# Editing a Nanobody Against an RlpA-like Double-Psi Beta-Barrel Domain

The target is an RlpA-like protein double-psi beta-barrel domain-containing protein from Pucciniales. Every structure and every change in binding described here is computed, not measured.

Target sequence, numbered from its first residue: MTTSYKAATSSIAPTTTTYEPKSTPASNPDTFSGRITWYNPSVGIGACGTANSDEDHVLALNSAQYPGQCGKKIKIKGNGKEVSATVMDECPTCGHGDLDLSPAVFKRIAELDVGTLPVTWNFV

Starting nanobody, the first working design, numbered the same way: QVQLQESGGGLVMTGGSLRLSCAVSGRLLENYVLAWFRQAPGKEREFVSGMRWNNGNAYSADSVKDRFTISRDKTKNTVYLQMNSLKPEDTAVYYCAARRINPHLPLEDLDAYDYWGQGTQVTVSS

In silico complex, binder last:
């Protein structure tokens, strides 16, 4: 993964003029599974080139899925809860399907001291 | 306000093993990186192994990656360094260090670490 840049791939299908019916259930073909963690975006400038605060609804996307996704919104489901956030950074140490959230986003799903939990998510 | 205390150092024969411990107190670690550095006499302090606390993901320097393993025990708030197949060139003072997670800083960036333990001596004899 780190030896070559994976071309940016949107899970939105840009080659069709009629959108496939969007499903909100986890059965959507572009639904991913992984774990969330959290960090403080305020520690530095993210890979998308902007400075973010810990109160921003932003995330760092794992490197395998990150290319071309800056500014894209995702919907995250876990712990019986749901939240949306914007890709504004890259997490090189995260595995495919994993998301590294601002504390503002993570807190919508679980207390910060939980640290990590499983989720499903999709681009919106 | 993060306090780090290393233990487990000592004298060991070439080919032997040691496990270092770093007890952490003072705060919640979920947004922290924990790492081991070492400093041999007359040398610069160098990165050995580091780990992001909240998910356990780890990275080790190439010179040790096949022999040393970093791990943690969340219930004891403790980070470990398992050192196997030890060589005389592993002789050094080993330091535990901590910083907040920053995805863009390499784990090996010495200057990014805010908290340091006092170190524990590891001596590998022939």
């Amino acid at each position: 993964m780190t030896t070559s840049y994976k071309a940016a791939t949107s899970s939105i299908a840009p080659t069709t003029t009629t959108y496939e019916p969007k499903s909100t259930p986890a059965s959507n073909p572009d639904t991913f599974s992984g774990r969330i963690t959290w960090y403080n975006p305020s520690v530095g400038i993210g890979a998308c080139g902007t400075a973010n605060s810990d109160e921003d609804h932003v995330l760092a996307l794992n490197s395998a899925q990150y290319p071309g996704q800056c500014g894209k919104k995702i919907k995250i489901k876990g712990n019986g809860k749901e939240v949306s956030a914007t890709v504004m950074d890259e997490c090189p140490t995260c595995g495919h399907g994993d998301l590294d959230l601002s504390p503002a986003v993570f807190k919508r799903i679980a207390e910060l001291d939980v640290g990590t939990l499983p989720v499903t998510w999709n681009f919106v | 306000q993060v306090q780090l205390q290393e233990s487990g150092g000592g004298l060991v024969m070439t080919g032997g093993s040691l496990r270092l411990s770093c007890a952490v107190s003072g705060r919640l670690l979920e947004n922290y990186v924990l790492a081991w550095f070492r400093q041999a006499p007359g040398k610069e302090r160098e990165f050995v192994s580091g780990m992001r606390w909240n998910n356990g993901n780890a990275y080790s320097a190439d010179s040790v990656k096949d022999r040393f393993t970093i791990s943690r025990d969340k219930t004891k708030n403790t980070v470990y360094l398992q050192m196997n197949s030890l060589k005389p060139e592993d002789t050094a003072v080993y330091y535990c260090a901590a910083r907040r997670i920053n995805p863009h800083l390499p784990l090996e960036d010495l200057d990014a670490y805010d908290y340091w333990g006092q170190g524990t001596q590891v001596t590998v004899s022939s």

## N57K

The first mutant replaces Asn57, in the binder's CDR2, with lysine. In the starting design, the Asn57 side chain hydrogen-bonds to the backbone of the target's Thr93.

The replacement is expected to reduce affinity greatly, so the working design keeps Asn57. The mutant's predicted complex is too uncertain to supply reliable contacts for Lys57. Lysine is longer than asparagine and carries a charge, so it may not fit where the shorter amide did.

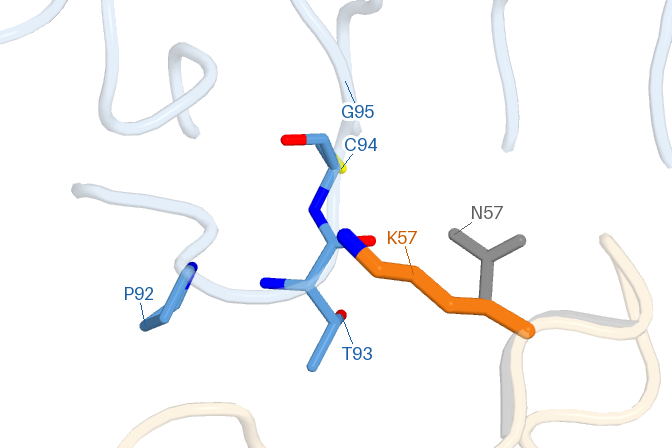
N57K, laid onto the earlier design's pose, with the old side chain in gray, the new one in orange and the target's Pro92, Thr93, Cys94 and Gly95 in blue. The close-ups each come from a single predicted structure, whose polar contacts are dashed; a bond that most other predictions lack is treated as absent in the text.

## E30P

Glu30 sits in CDR1, where it packs against the target's Trp38, Asp113 and Gly115. This mutant puts proline there.

A large loss of affinity is predicted, and Glu30 stays. The model offers no dependable placement for Pro30 on the target. Proline is shorter than glutamate and stiffens the backbone, which probably disturbs the shape of CDR1.

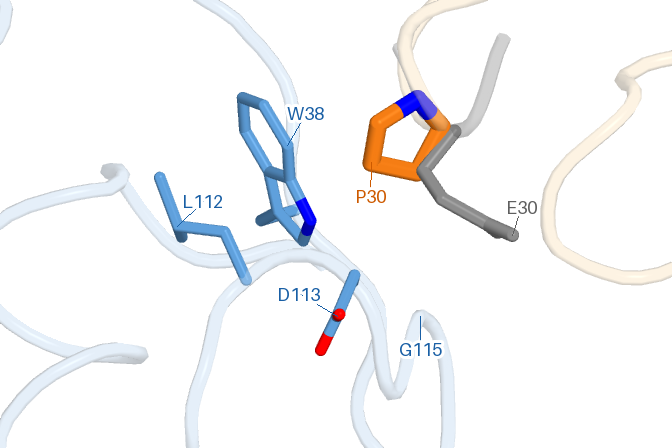
E30P, laid onto the earlier design's pose, beside the target's Trp38, Leu112, Asp113 and Gly115.

## N102Q

Asn102 belongs to CDR3 and packs on the target's Val43. Glutamine, the replacement, has the same amide group on a side chain one carbon longer.

This mutant is expected to enhance affinity, and N102Q is carried into the working design. Gln102 still packs on Val43, so the visible gains lie next door: the binder's Pro103 now also packs on the target's Ala60 and Cys91, and His104 forms a backbone-to-backbone hydrogen bond with Glu90. The extra length may let this part of CDR3 settle more closely against the target.

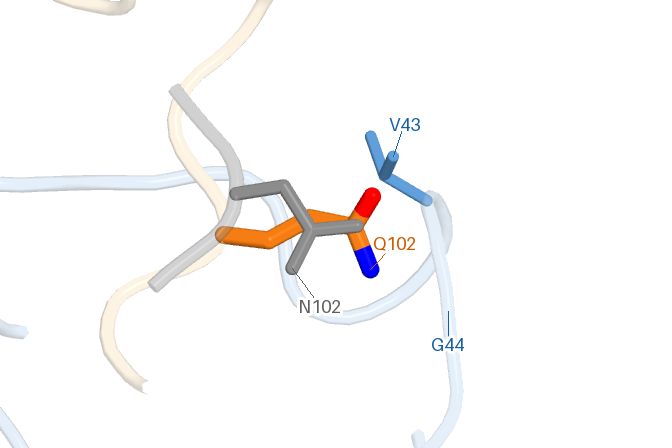
N102Q beside the target's Val43 and Gly44.

## R52G

Arg52, in CDR2, makes two polar contacts with the target: a hydrogen bond to Thr37 and a salt bridge with Asp100. Glycine takes its place in this mutant.

The replacement is expected to reduce affinity severely, and the working design retains Arg52. No trustworthy arrangement of the complex emerges. The likely reason is simple: glycine has no side chain with which to replace either the hydrogen bond or the charge pairing.

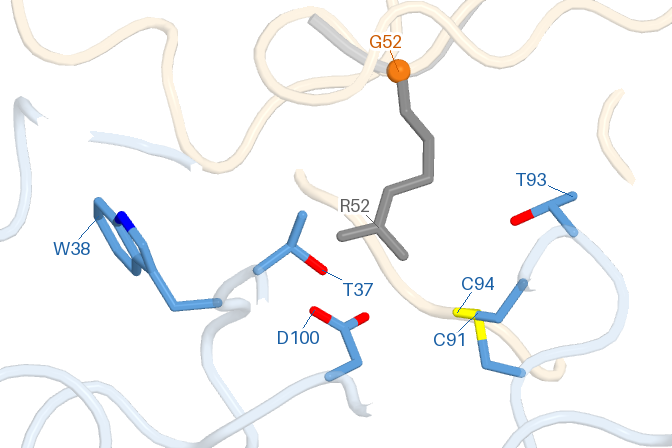
R52G, laid onto the earlier design's pose, beside the target's Thr37, Trp38, Cys91, Thr93, Cys94 and Asp100.

## N31G

In CDR1, Asn31 packs on the target's Trp38 and hydrogen-bonds to Asn40. Here, too, the replacement is glycine.

This mutant is predicted to bind more strongly, so the working design now carries both N102Q and N31G. Gly31 only grazes Trp38 and Asn40, and the hydrogen bond is gone. Elsewhere, the binder's Leu28 gains packing on the target's Leu112, while His104 no longer packs on Ala47. Glycine's small size may let CDR1 sit better against the target, at a price the model judges worth paying.

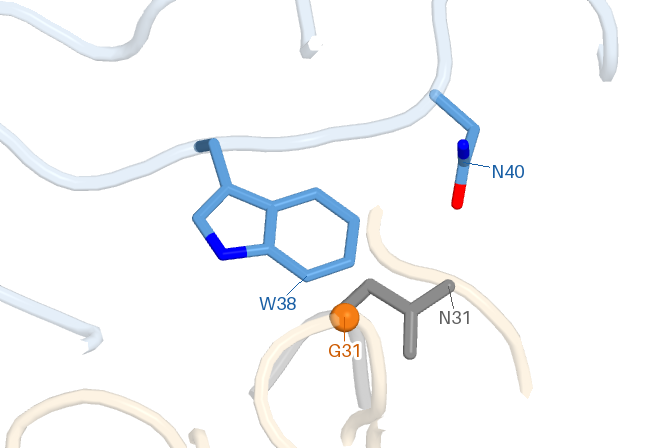
N31G beside the target's Trp38 and Asn40.

## P103T

Pro103, near the middle of CDR3, packs on the target's Tyr39, Ala60, Cys91 and Asp100. Threonine is similar in size but has a hydroxyl group and lacks proline's ring.

The predicted affinity falls sharply, and Pro103 remains. Yet Thr103 keeps packing on Tyr39, Ala60 and Cys91, adds Asp89, and hydrogen-bonds to Asp100. The losses appear in CDR1: Leu28 gives up Trp38 and Leu112, and Glu30 gives up Gly115. A plausible cause is the loss of proline's rigidity, which could leave CDR3 less well held.

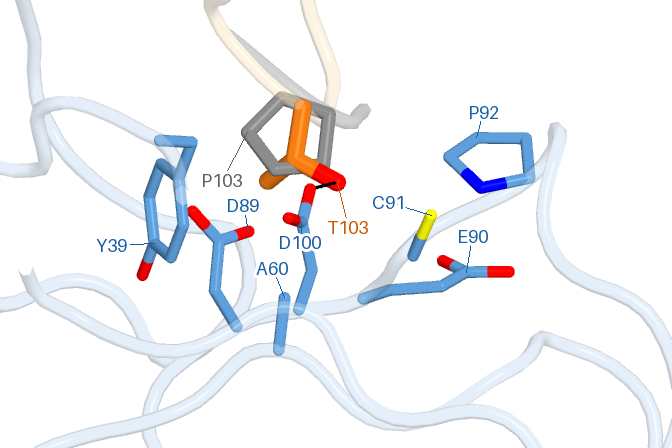
P103T beside the target's Tyr39, Ala60, Asp89, Glu90, Cys91, Pro92 and Asp100.

## I101M

Ile101 is another CDR3 residue, and it packs on the target's Tyr39. The replacement, methionine, is also nonpolar, but its side chain is unbranched and more flexible.

This mutant is expected to reduce affinity by a wide margin, leaving the working design unchanged. Met101 still packs on Tyr39. The binder's Arg52 exchanges its hydrogen bond to Thr37 for one to the backbone of Trp38. These modest shifts do not account for so large a predicted drop.

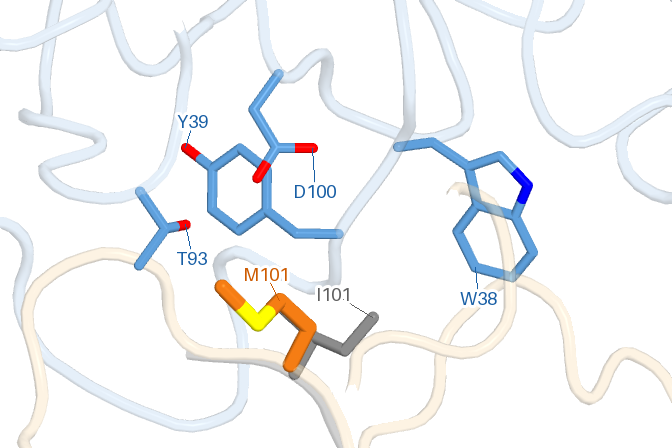
I101M beside the target's Trp38, Tyr39, Thr93 and Asp100.

## N55Y

Asn55, in CDR2, packs on the target's Thr37 and Thr116. This mutant tries tyrosine, which is much larger and aromatic.

Affinity is predicted to drop steeply, so Asn55 is kept. Tyr55 holds on to Thr37 but loses Thr116, while the binder's Arg100 gains a hydrogen bond to the target's Asn40. Tyrosine's bulk may be hard to accommodate where the smaller asparagine packs.

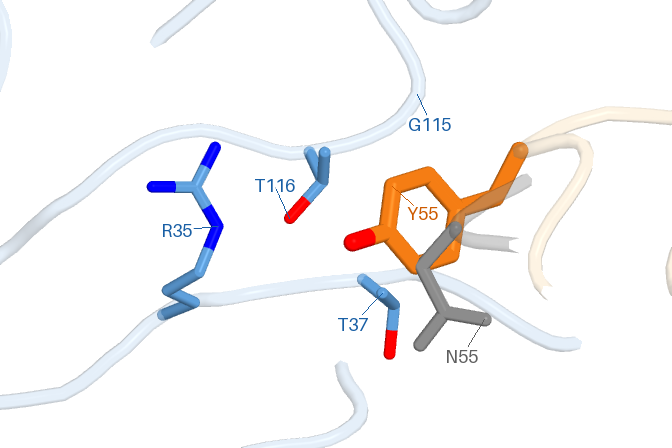
N55Y beside the target's Arg35, Thr37, Gly115 and Thr116.

## R100K

Arg100, in CDR3, packs on the target's Asn40 and Val43. Lysine keeps the positive charge and much of the length.

The replacement is expected to leave affinity essentially unchanged, and the working design keeps arginine. Lys100 still packs on Val43 but no longer on Asn40. The similarity between the two side chains probably explains why so little changes.

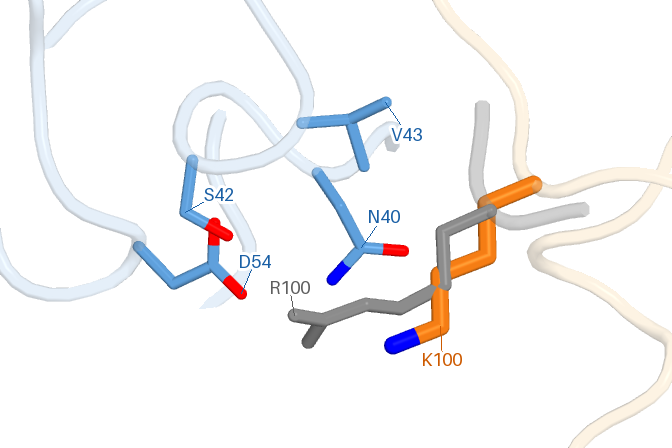
R100K beside the target's Asn40, Ser42, Val43 and Asp54.

## P103R

This mutant returns to Pro103, which packs on the target's Tyr39, Ala60, Cys91 and Asp100. Arginine brings a long, positively charged side chain close to the acidic Asp100.

The replacement is expected to reduce affinity greatly, and proline stays. The predicted complex is too unsure to show what Arg103 would touch. Any attraction to Asp100 evidently does not rescue the model; as with threonine, losing proline's rigidity may be the problem.

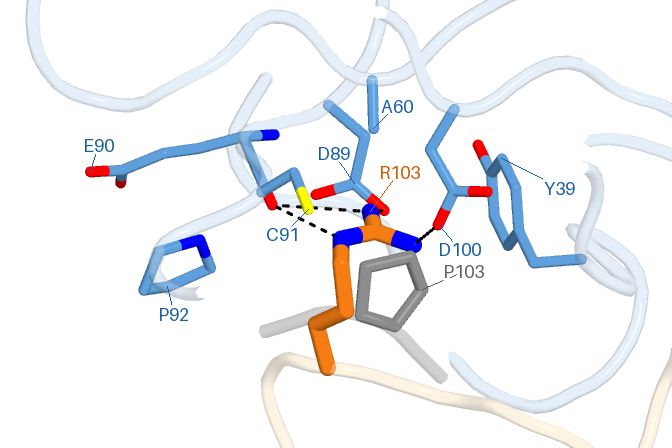
P103R beside the target's Tyr39, Ala60, Asp89, Glu90, Cys91, Pro92 and Asp100.

## G31E

Position 31 in CDR1 now holds glycine, which makes only slight contact with the target's Trp38 and Asn40. Glutamate adds both size and negative charge.

The predicted loss of affinity is large, and Gly31 stays. Glu31 does pack on Trp38, and the binder's His104 gains Ala47. However, Leu28 loses Leu112 and Asp113, and Glu30 loses Gly115. The larger side chain may push its CDR1 neighbors out of place.

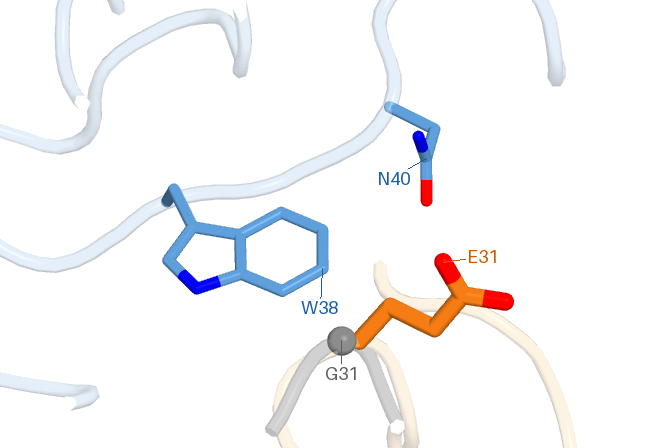
G31E beside the target's Trp38 and Asn40.

## N54Y

Asn54, in CDR2, packs on the target's Thr37 and Gly115, and its side chain hydrogen-bonds to the backbone of Trp38. Tyrosine is the replacement.

This mutant is expected to reduce affinity heavily, so the working design is unaltered. The whole binder shifts on the target. Tyr54 packs on Arg35, Thr37 and Asp98, with a hydrogen bond to Asp98, and the binder's Arg52 now contacts Thr93. Meanwhile, Leu28 loses Trp38 and Leu112, and Glu30 swaps Trp38 for Thr116. Tyrosine is probably too large for asparagine's place, so its new contacts come at the cost of the old fit.

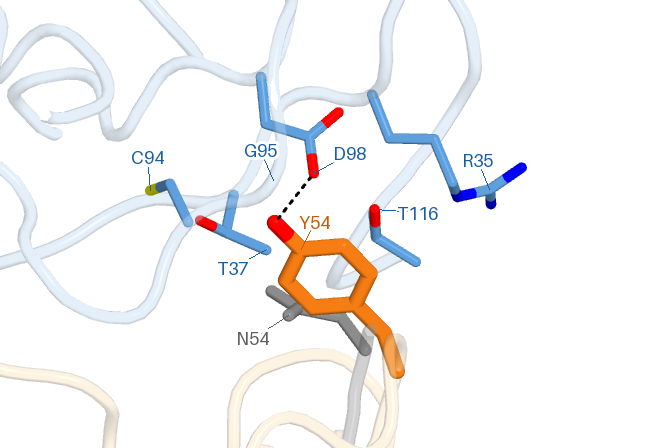
N54Y, with the old binder laid onto the new pose, beside the target's Arg35, Thr37, Cys94, Gly95, Asp98 and Thr116.

## N54G

The same asparagine, with its packing on the target's Thr37 and Gly115 and its hydrogen bond to the backbone of Trp38, is next replaced with glycine.

Affinity is predicted to fall, though less drastically than with tyrosine, and Asn54 remains. Gly54 merely brushes Thr116. The binder's Arg52 picks up a hydrogen bond to the backbone of Trp38, and His104 packs on Ala47, but these gains do not make up the difference. Without a side chain, glycine cannot supply asparagine's hydrogen bond.

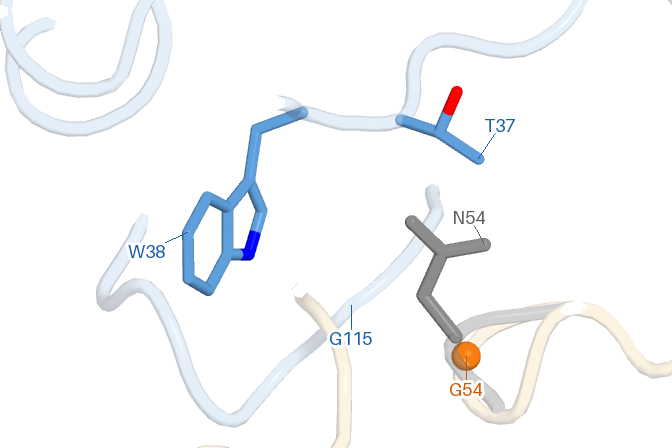
N54G beside the target's Thr37, Trp38 and Gly115.

## A58T

Ala58 lies in CDR2 and has no steady contact with the target. Threonine is slightly larger and adds a hydroxyl group.

Predicted affinity stays about level, and the working design keeps alanine. Thr58 finds no steady contact either, although the binder's Pro103 loses its packing on Asp100. A position this detached from the target probably has little influence on binding.

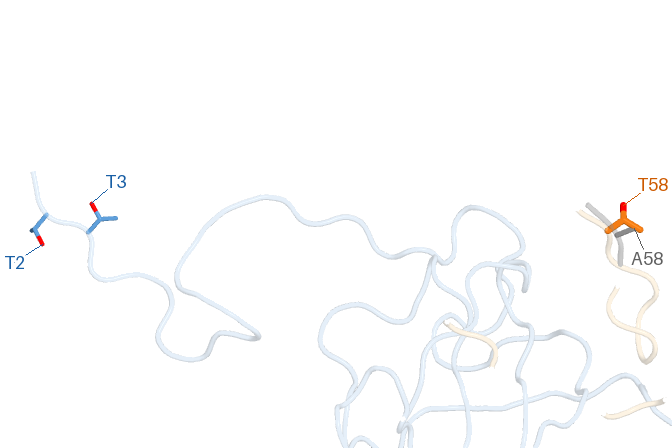
A58T, with the target's Thr2 and Thr3 drawn.

## L28R

Leu28, in CDR1, packs on the target's Trp38, Leu112 and Asp113. Arginine replaces this nonpolar side chain with a long, charged one, near an acidic residue.

The mutant is expected to reduce affinity greatly, so Leu28 is retained. Arg28 makes no steady contact with the target, not even with Asp113. Glu30 also loses Gly115, while His104 gains Ala47. A charged group is a poor substitute for leucine against Trp38 and Leu112, which likely outweighs any pull from Asp113.

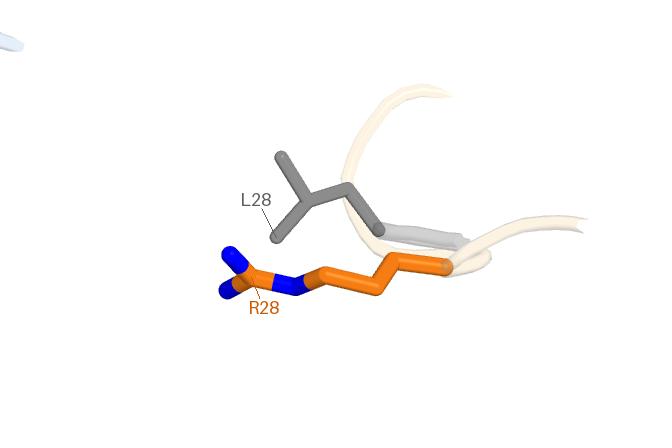
L28R, with the old binder laid onto the new pose and no target residue close enough to be drawn.

## The final design

The best design is the working design carrying N31G and N102Q. It is predicted to bind far more strongly than the starting nanobody, although confidence in its modelled interface is only moderate.

Final nanobody: QVQLQESGGGLVMTGGSLRLSCAVSGRLLEGYVLAWFRQAPGKEREFVSGMRWNNGNAYSADSVKDRFTISRDKTKNTVYLQMNSLKPEDTAVYYCAARRIQPHLPLEDLDAYDYWGQGTQVTVSS

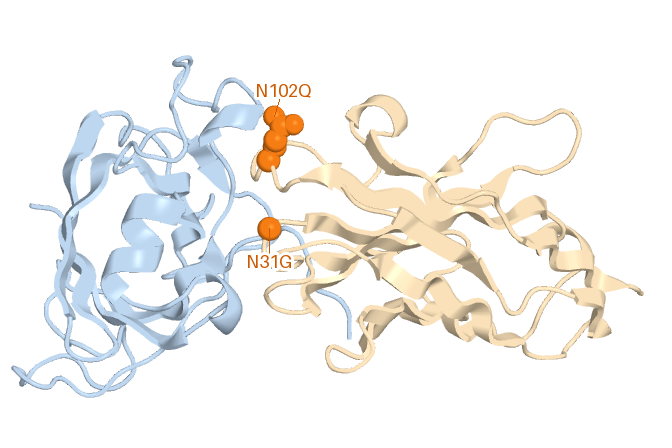
The whole final complex, with the target in pale blue, the binder in pale orange and the side chains that differ from the start shown as orange spheres.

## What this target wants from a binder

The predictions favor a binder that uses all three loops. In CDR1, they favor a nonpolar residue at position 28, leucine here, against the target's Trp38 and Leu112. Glutamate suits position 30 better than proline. Position 31 does best with glycine: asparagine is predicted to be weaker despite its hydrogen bond, and glutamate much weaker.

In CDR2, Arg52 can pair with the target's Asp100 and hydrogen-bond to Thr37, and glycine cannot stand in for it. Asparagine is favored at positions 54, 55 and 57. At 54, both a bulky tyrosine and a bare glycine fall short; tyrosine also fails at 55, and lysine at 57. Position 58 tolerates a small change.

In CDR3, a long, positively charged residue serves at position 100, whether arginine or lysine. Isoleucine is favored over methionine at 101, for reasons the contacts leave unclear, and glutamine over asparagine at 102. Proline at 103 outperforms both threonine and arginine. His104 contacts the target's Asp89 and Glu90, but its own role is untested.

What to avoid, on these predictions, is bulk in the tight parts of CDR1 and CDR2, charge in place of Leu28, and the loss of Arg52 or Pro103. A new contact is not a gain in itself: several mutants form one and are still expected to bind worse, because the rest of the interface matters too.